# Design review: a nanobody against a bacterial CDI immunity protein

An aspartate set beside a cluster of aromatic rings distinguished this site on the target, a bacterial CDI immunity protein domain-containing protein.

Target sequence: MFPNILDNAIVYFYTQKGDYGSVSYDNGKIEYIYYLAICSYDNKEYYLFHCNDKFEVIADYLFDSIEECKDIASKCKKDIVWVKKSLEQLENY

Starting nanobody: QLQLVESGGGLVQAGGSMRLSCAASRNINFSRAGWHRQAPGKQRELVAKIISGRTFYADSVKGRFTISRDNTKNTVYLQMNSLKVEDTAVYYCAARDFDSGGNYWGQGTQVTVSS

Numbering runs sequentially along each chain rather than by an antibody scheme. The binder's CDR2 loop covered that aspartate, Asp60, and the target's Tyr41, Tyr47 and Phe49, while CDR1 reached target Asp7 and CDR3 lay near target Tyr25.

Every structure was predicted, and every effect rests on a model's score for the interface, not on measurement. Each round altered the reference, the best binder up to that point.

## The CDR2 face and its neighbors

Round 1 changed Ile51 to Leu, Phe56 to Tyr and Asp99 to Ser. Ile51 had rested against the target's aromatic cluster and Asp60, Phe56 against target Tyr41, Asp42 and Tyr47, and Asp99 had sat near target Asp26. The variant was superior by the score and became the reference. Tyr56 hydrogen-bonded to target Tyr47 and Ser99 made a backbone hydrogen bond with Asp26, although the packing against Asp60 and Asp42 lapsed. Relief of repulsion between the aspartates may have helped, but this round could not apportion credit.

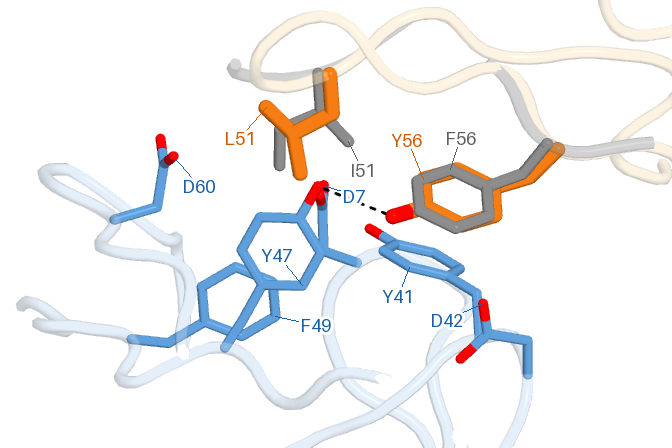
Ile51 to Leu and Phe56 to Tyr near target Tyr41, Tyr47 and Phe49, with old side chains gray, new ones orange and target residues blue. Dashes in these pictures mark polar contacts in a single prediction; the description keeps to bonds found in a majority of the models.

Round 2 combined Lys49 to Ile, Leu51 to Lys and Ser100 to Trp. Lys49 had formed a salt bridge with target Asp7, Leu51 had occupied the aromatic cluster, and Ser100 had grazed target Tyr25, Asn27 and Lys29. Computed binding went down sharply, and no reliable complex emerged. Removing a paired charge while putting another among rings was a plausible cause.

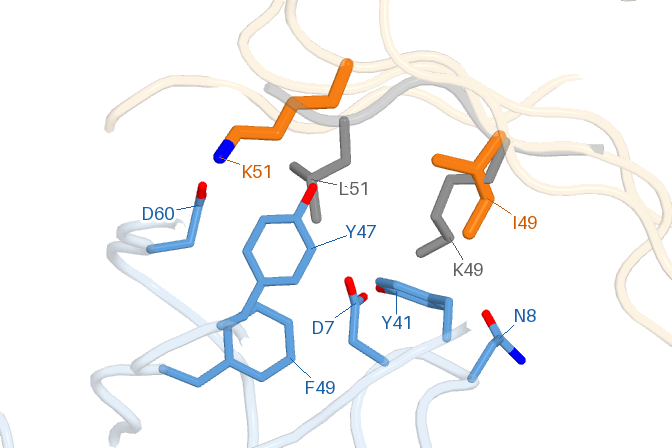
Leu51 to Lys and Lys49 to Ile, overlaid on the earlier pose near target Asp7, Tyr41 and Phe49.

Round 3 took Arg32 to Trp and Ser100 to Leu. Arg32 had bridged target Asp7 and Asp60 and leaned on Val57, whereas Ser100 had made little contact. The pair was computed to be strongly unfavorable. The binder's placement became uncertain, perhaps because tryptophan could replace neither salt bridge.

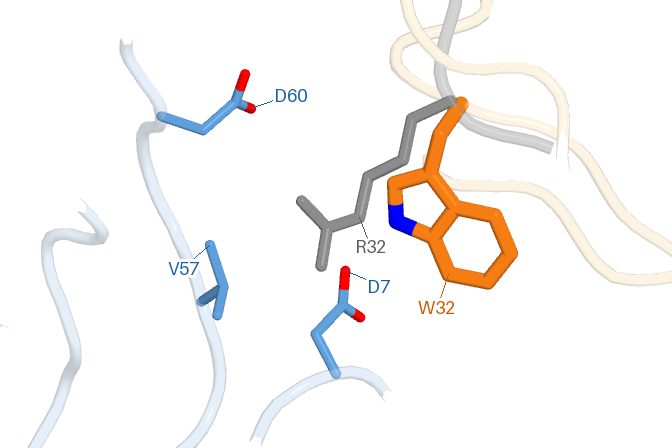
Arg32 to Trp, overlaid on the earlier pose near target Asp7, Val57 and Asp60.

Round 4 returned Tyr56 to Phe, at a ring that had touched target Tyr41 and hydrogen-bonded to Tyr47. This was inferior by the score, so Tyr56 stayed. Phenylalanine still met both rings but lacked the hydrogen bond, and binder Ser52 lost contact with Tyr47. The hydroxyl therefore appeared useful.

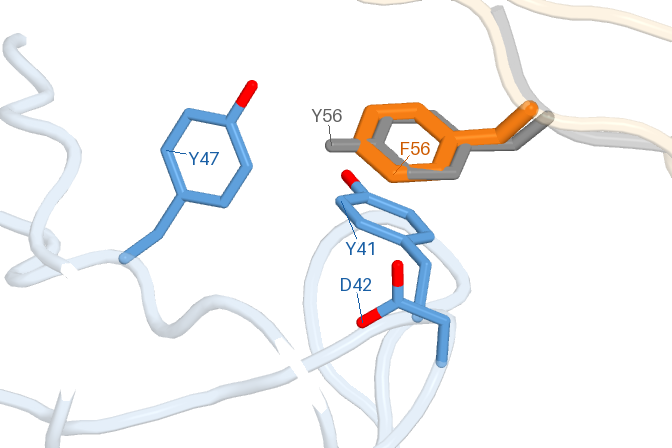
Tyr56 to Phe beside target Tyr41, Asp42 and Tyr47.

## Around target Asp60 and Tyr47

Round 5 changed Phe98 to Tyr, where the old ring had only brushed target Tyr25. Computed binding went up, and the substitution was carried forward. Tyr98 hydrogen-bonded to target Asp60, suggesting that the hydroxyl gave an underused ring a polar partner.

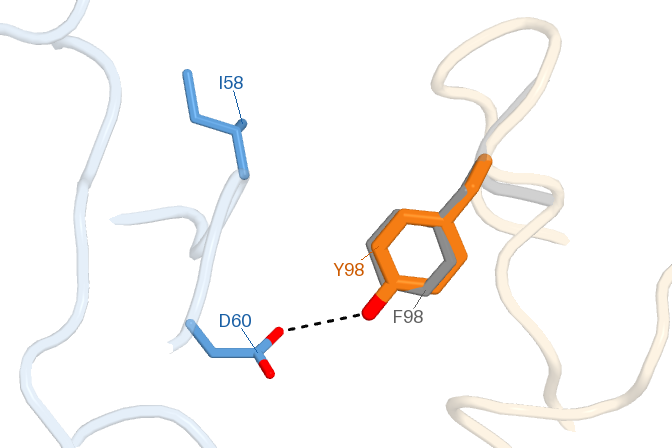
Phe98 to Tyr beside target Ile58 and Asp60.

Round 6 brought Lys49 to Asn, Ser52 to His and Ser99 to Tyr. On the target, Lys49 had bonded to Asp7, Asn8 and Tyr41, Ser52 to Asp60, and Ser99 to the Asp26 backbone. The result was far inferior by the score, with no dependable pose. Either the lost charge or crowding at the former serines could have been responsible.

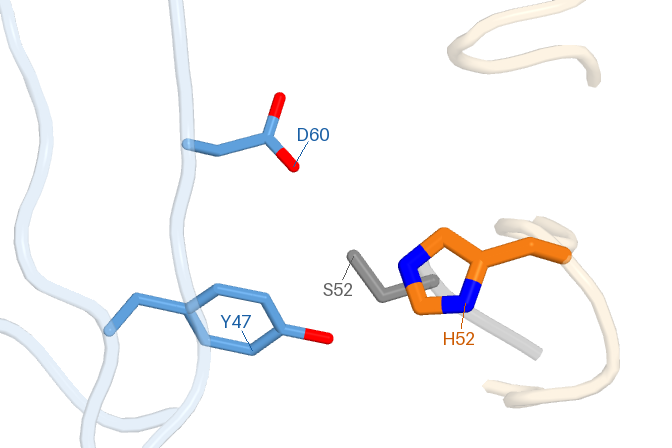
Ser52 to His, overlaid on the earlier pose near target Tyr47 and Asp60.

Round 7 paired Leu51 to Ile with Ser99 to Arg. Leu51 had lain in the target's aromatic cluster and Ser99 along its Asp26 backbone. Computed binding dropped steeply, and the model could not settle on an arrangement. Arginine was the more drastic change and thus the likelier cause, though it was not tested alone.

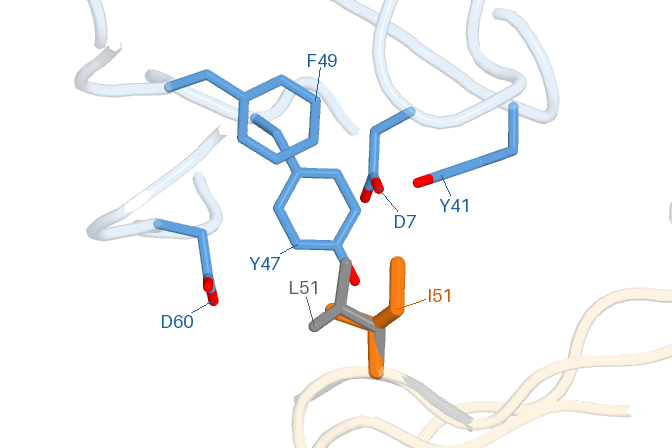
Leu51 to Ile, overlaid on the earlier pose near target Tyr41, Tyr47 and Phe49.

Round 8 repeated Tyr56 to Phe, now with Tyr98 present; Tyr56 had kept its contacts with target Tyr41 and Tyr47. The substitution was computed to be highly unfavorable. The hydrogen bond and binder Ser52's contact with Tyr47 vanished again, as did binder Arg32's salt bridge to target Asp60, which Leu51 now touched. The hydroxyl may thus have helped position neighboring contacts.

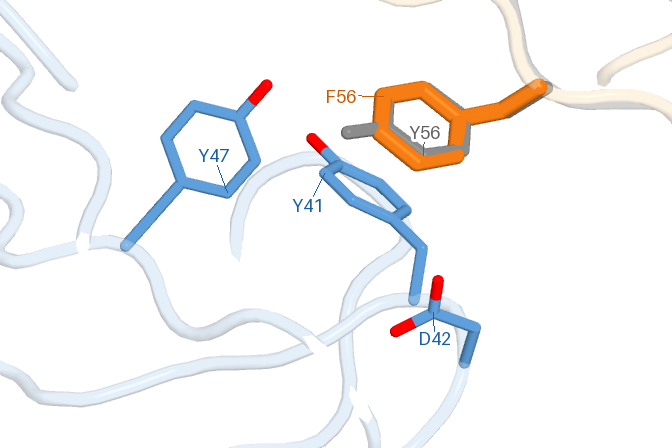
Tyr56 to Phe against target Tyr41, Asp42 and Tyr47.

## CDR1 and the CDR3 rim

Round 9 changed Arg32 to Met and Ser100 to Tyr. The arginine had paired with target Asp7 and Asp60, and the serine had skimmed the rim around target Asn27. By the score this was much inferior, and its pose was unreliable. Methionine offered length without charge, which probably served the aspartates poorly.

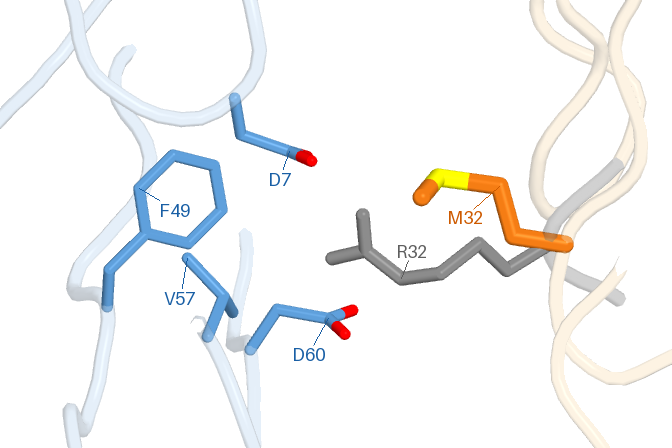
Arg32 to Met, overlaid on the earlier pose near target Asp7, Val57 and Asp60.

Round 10 tried Leu51 to Ile with Ser100 to Val. Leu51 had contacted the target's three clustered rings, while Ser100 had scarcely reached the rim. The pair was computed to be favorable and became the reference. Ile51 added contact with target Asp60, and Val100 settled against target Asn27. Binder Arg32 gained a hydrogen bond to the target's Val57 backbone, while Lys49 lost one to Tyr41. The beta-branched side chains may have fitted more snugly, though neither was isolated. Isoleucine's acceptance here also pointed toward Arg99 as the trouble in round 7.

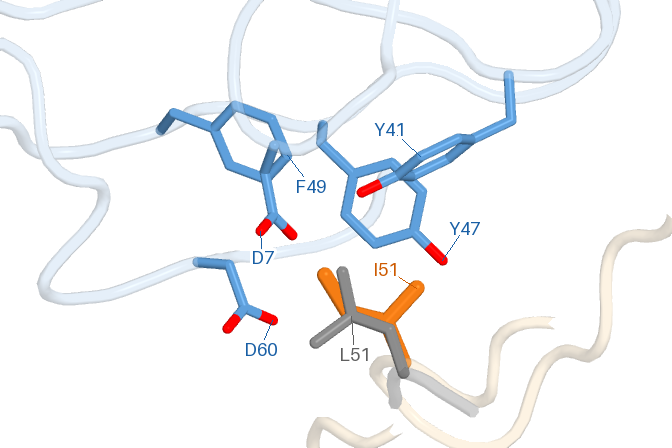
Leu51 to Ile among target Tyr41, Tyr47, Phe49 and Asp60.

## The CDR2 tip

Round 11 combined Ile51 to Phe, Ser52 to Asn and Ser99 to Tyr. The old residues had met the target's aromatic cluster, Asp60 and Asp26, respectively. Computed binding fell far below the reference, leaving no trustworthy structure. All three replacements were larger, so crowding was a reasonable guess.

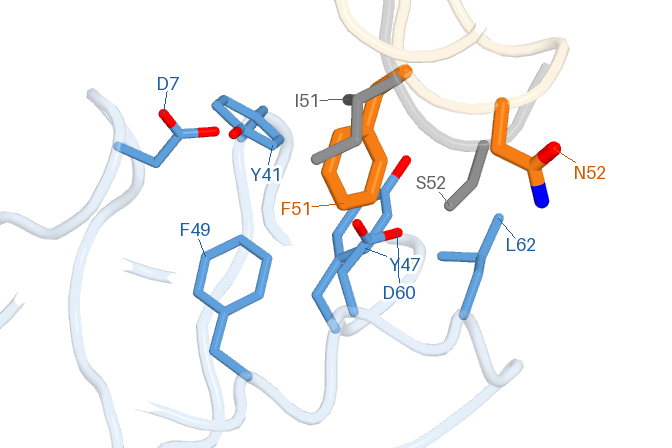
Ile51 to Phe and Ser52 to Asn, overlaid on the earlier pose near target Tyr47, Phe49 and Asp60.

Round 12 changed Ser52 to Arg. The serine had touched target Tyr47 and hydrogen-bonded to Asp60. The variant proved inferior by the score. Arg52 formed a salt bridge and a backbone-directed hydrogen bond with Asp60, but binder Ile51 lost contact with that residue and Arg32 lost its bond to target Val57. The new charge pair apparently cost more nearby than it supplied.

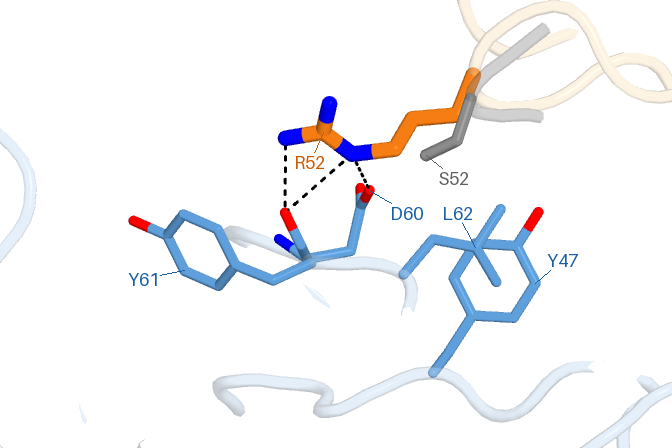
Ser52 to Arg beside target Tyr47, Asp60 and Leu62.

Round 13 took Ile51 to Lys, replacing the side chain nestled against target Tyr41, Tyr47, Phe49 and Asp60. This alone was computed to be severely unfavorable, and the binder could not be placed with confidence. Despite the nearby acid, burying a charge among the rings was probably too costly.

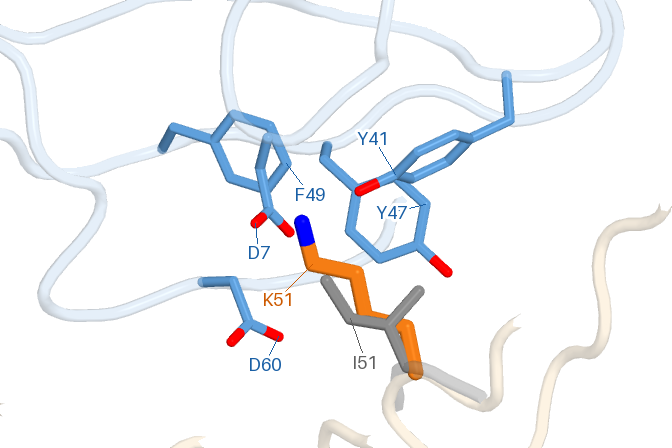
Ile51 to Lys, overlaid on the earlier pose near target Tyr41, Tyr47 and Phe49.

Round 14 changed Ser52 to Lys, again at the contact with target Tyr47 and Asp60. Computed binding went down markedly. Lys52 paired with Asp60, but binder Ile51 lost its backbone hydrogen bond to Tyr47, and Arg32 its bond to target Val57. As with arginine, a long side chain seemed to unseat its neighbors.

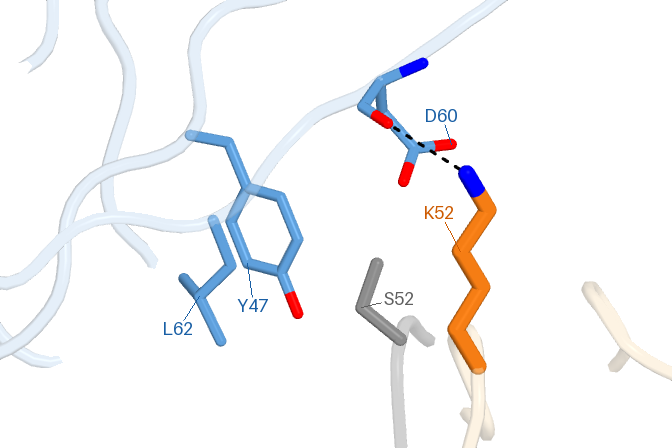
Ser52 to Lys beside target Tyr47, Asp60 and Leu62.

## The binder's arginines

Round 15 joined Tyr56 to Thr with Arg96 to Glu. Tyr56 had covered target Tyr41, Asp42 and Tyr47; Arg96 had engaged target Tyr25, Glu31 and Ile58. The variant was greatly inferior by the score and lacked a credible pose. Likely reasons were the missing ring and an acid facing Glu31 where a salt bridge had been.

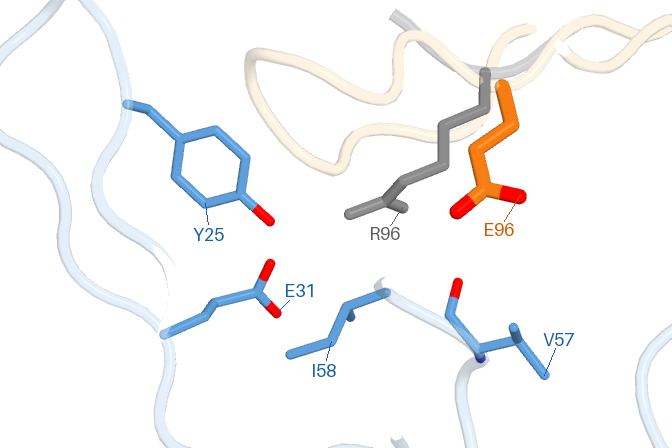
Arg96 to Glu, overlaid on the earlier pose near target Tyr25, Glu31 and Ile58.

Round 16 changed Arg32 to Lys, Arg54 to His and Tyr56 to Met. On the target, Arg32 had held Asp7, Val57 and Asp60, Arg54 had met Glu45 and Leu62, and Tyr56 had bonded to Tyr47. The set was computed to be very unfavorable, its geometry unresolved. Keeping a charge at position 32 did not suffice, possibly because all three substitutions disturbed polar bonds.

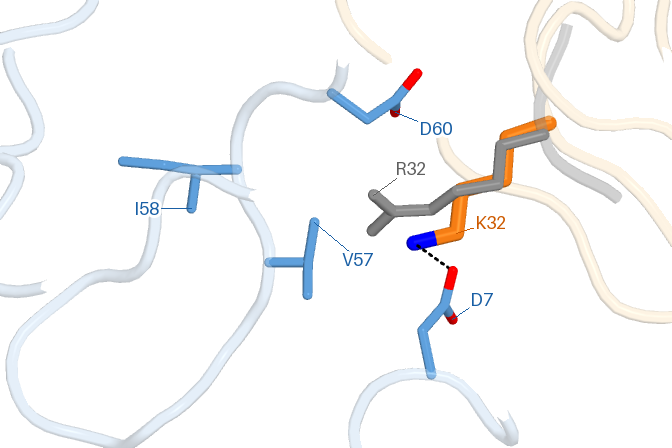
Arg32 to Lys near target Asp7, Val57 and Asp60.

Round 17 tried Arg32 to Phe, Arg54 to Leu and Val100 to Leu. The arginines had paired with target Asp7, Asp60 and Glu45, and Val100 had touched target Asn27. Computed binding declined heavily, and no pose was convincing. Hydrocarbon side chains presumably left those acids without partners.

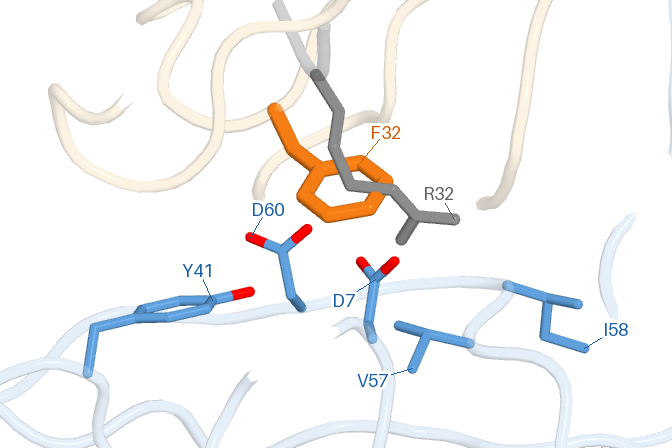
Arg32 to Phe near target Asp7, Val57 and Asp60.

Round 18 combined Arg32 to Asn, Ser52 to Gly and Ser99 to Ala. Arg32 had bridged target Asp7 and Asp60, Ser52 had also bonded to Asp60, and Ser99 to target Asp26. The score rated it far inferior, and its contacts could not be reliably read. Losing both a charge and a hydroxyl beside Asp60 may have contributed.

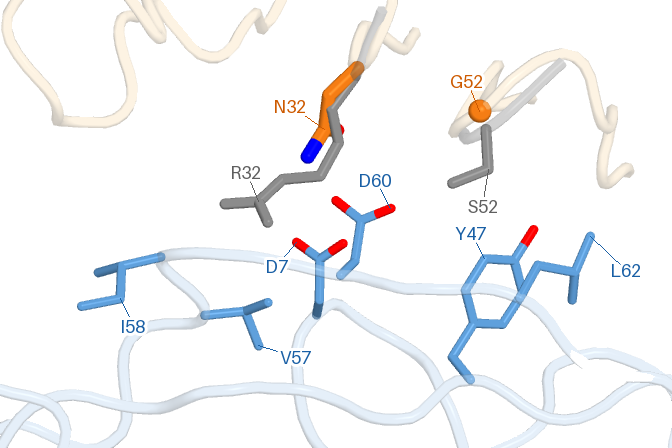
Arg32 to Asn and Ser52 to Gly, overlaid on the earlier pose near target Asp7, Tyr47 and Asp60.

## The whole interface

The round 10 design was the best overall, far superior to the start by the score. It carried Phe56 to Tyr, Phe98 to Tyr, Asp99 to Ser and Ser100 to Val, with position 51 back at isoleucine, and its interface was confidently predicted.

Final nanobody: QLQLVESGGGLVQAGGSMRLSCAASRNINFSRAGWHRQAPGKQRELVAKIISGRTYYADSVKGRFTISRDNTKNTVYLQMNSLKVEDTAVYYCAARDYSVGGNYWGQGTQVTVSS

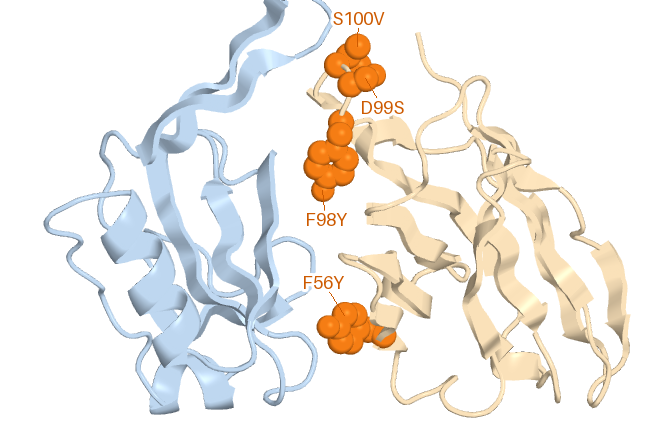
The final complex, with the target pale blue, the binder pale orange and side chains that differ from the start as orange spheres.

The predictions favored a binder with a branched aliphatic residue at 51 against the target's aromatic cluster and a small serine at 52. They also favored tyrosines at 56 and 98, hydrogen-bonded to target Tyr47 and Asp60, each supported by a single substitution. Around this core, the preferred designs kept Arg32, Lys49, Arg54 and Arg96 opposite the target's acids, with compact, uncharged Ser99 and Val100 at the rim, although that evidence came only from combined substitutions. The predictions argued against lysine at 51, long cations at 52 and loss of the hydroxyl at 56, and more tentatively against bulk at 99 or removal of the existing salt bridges.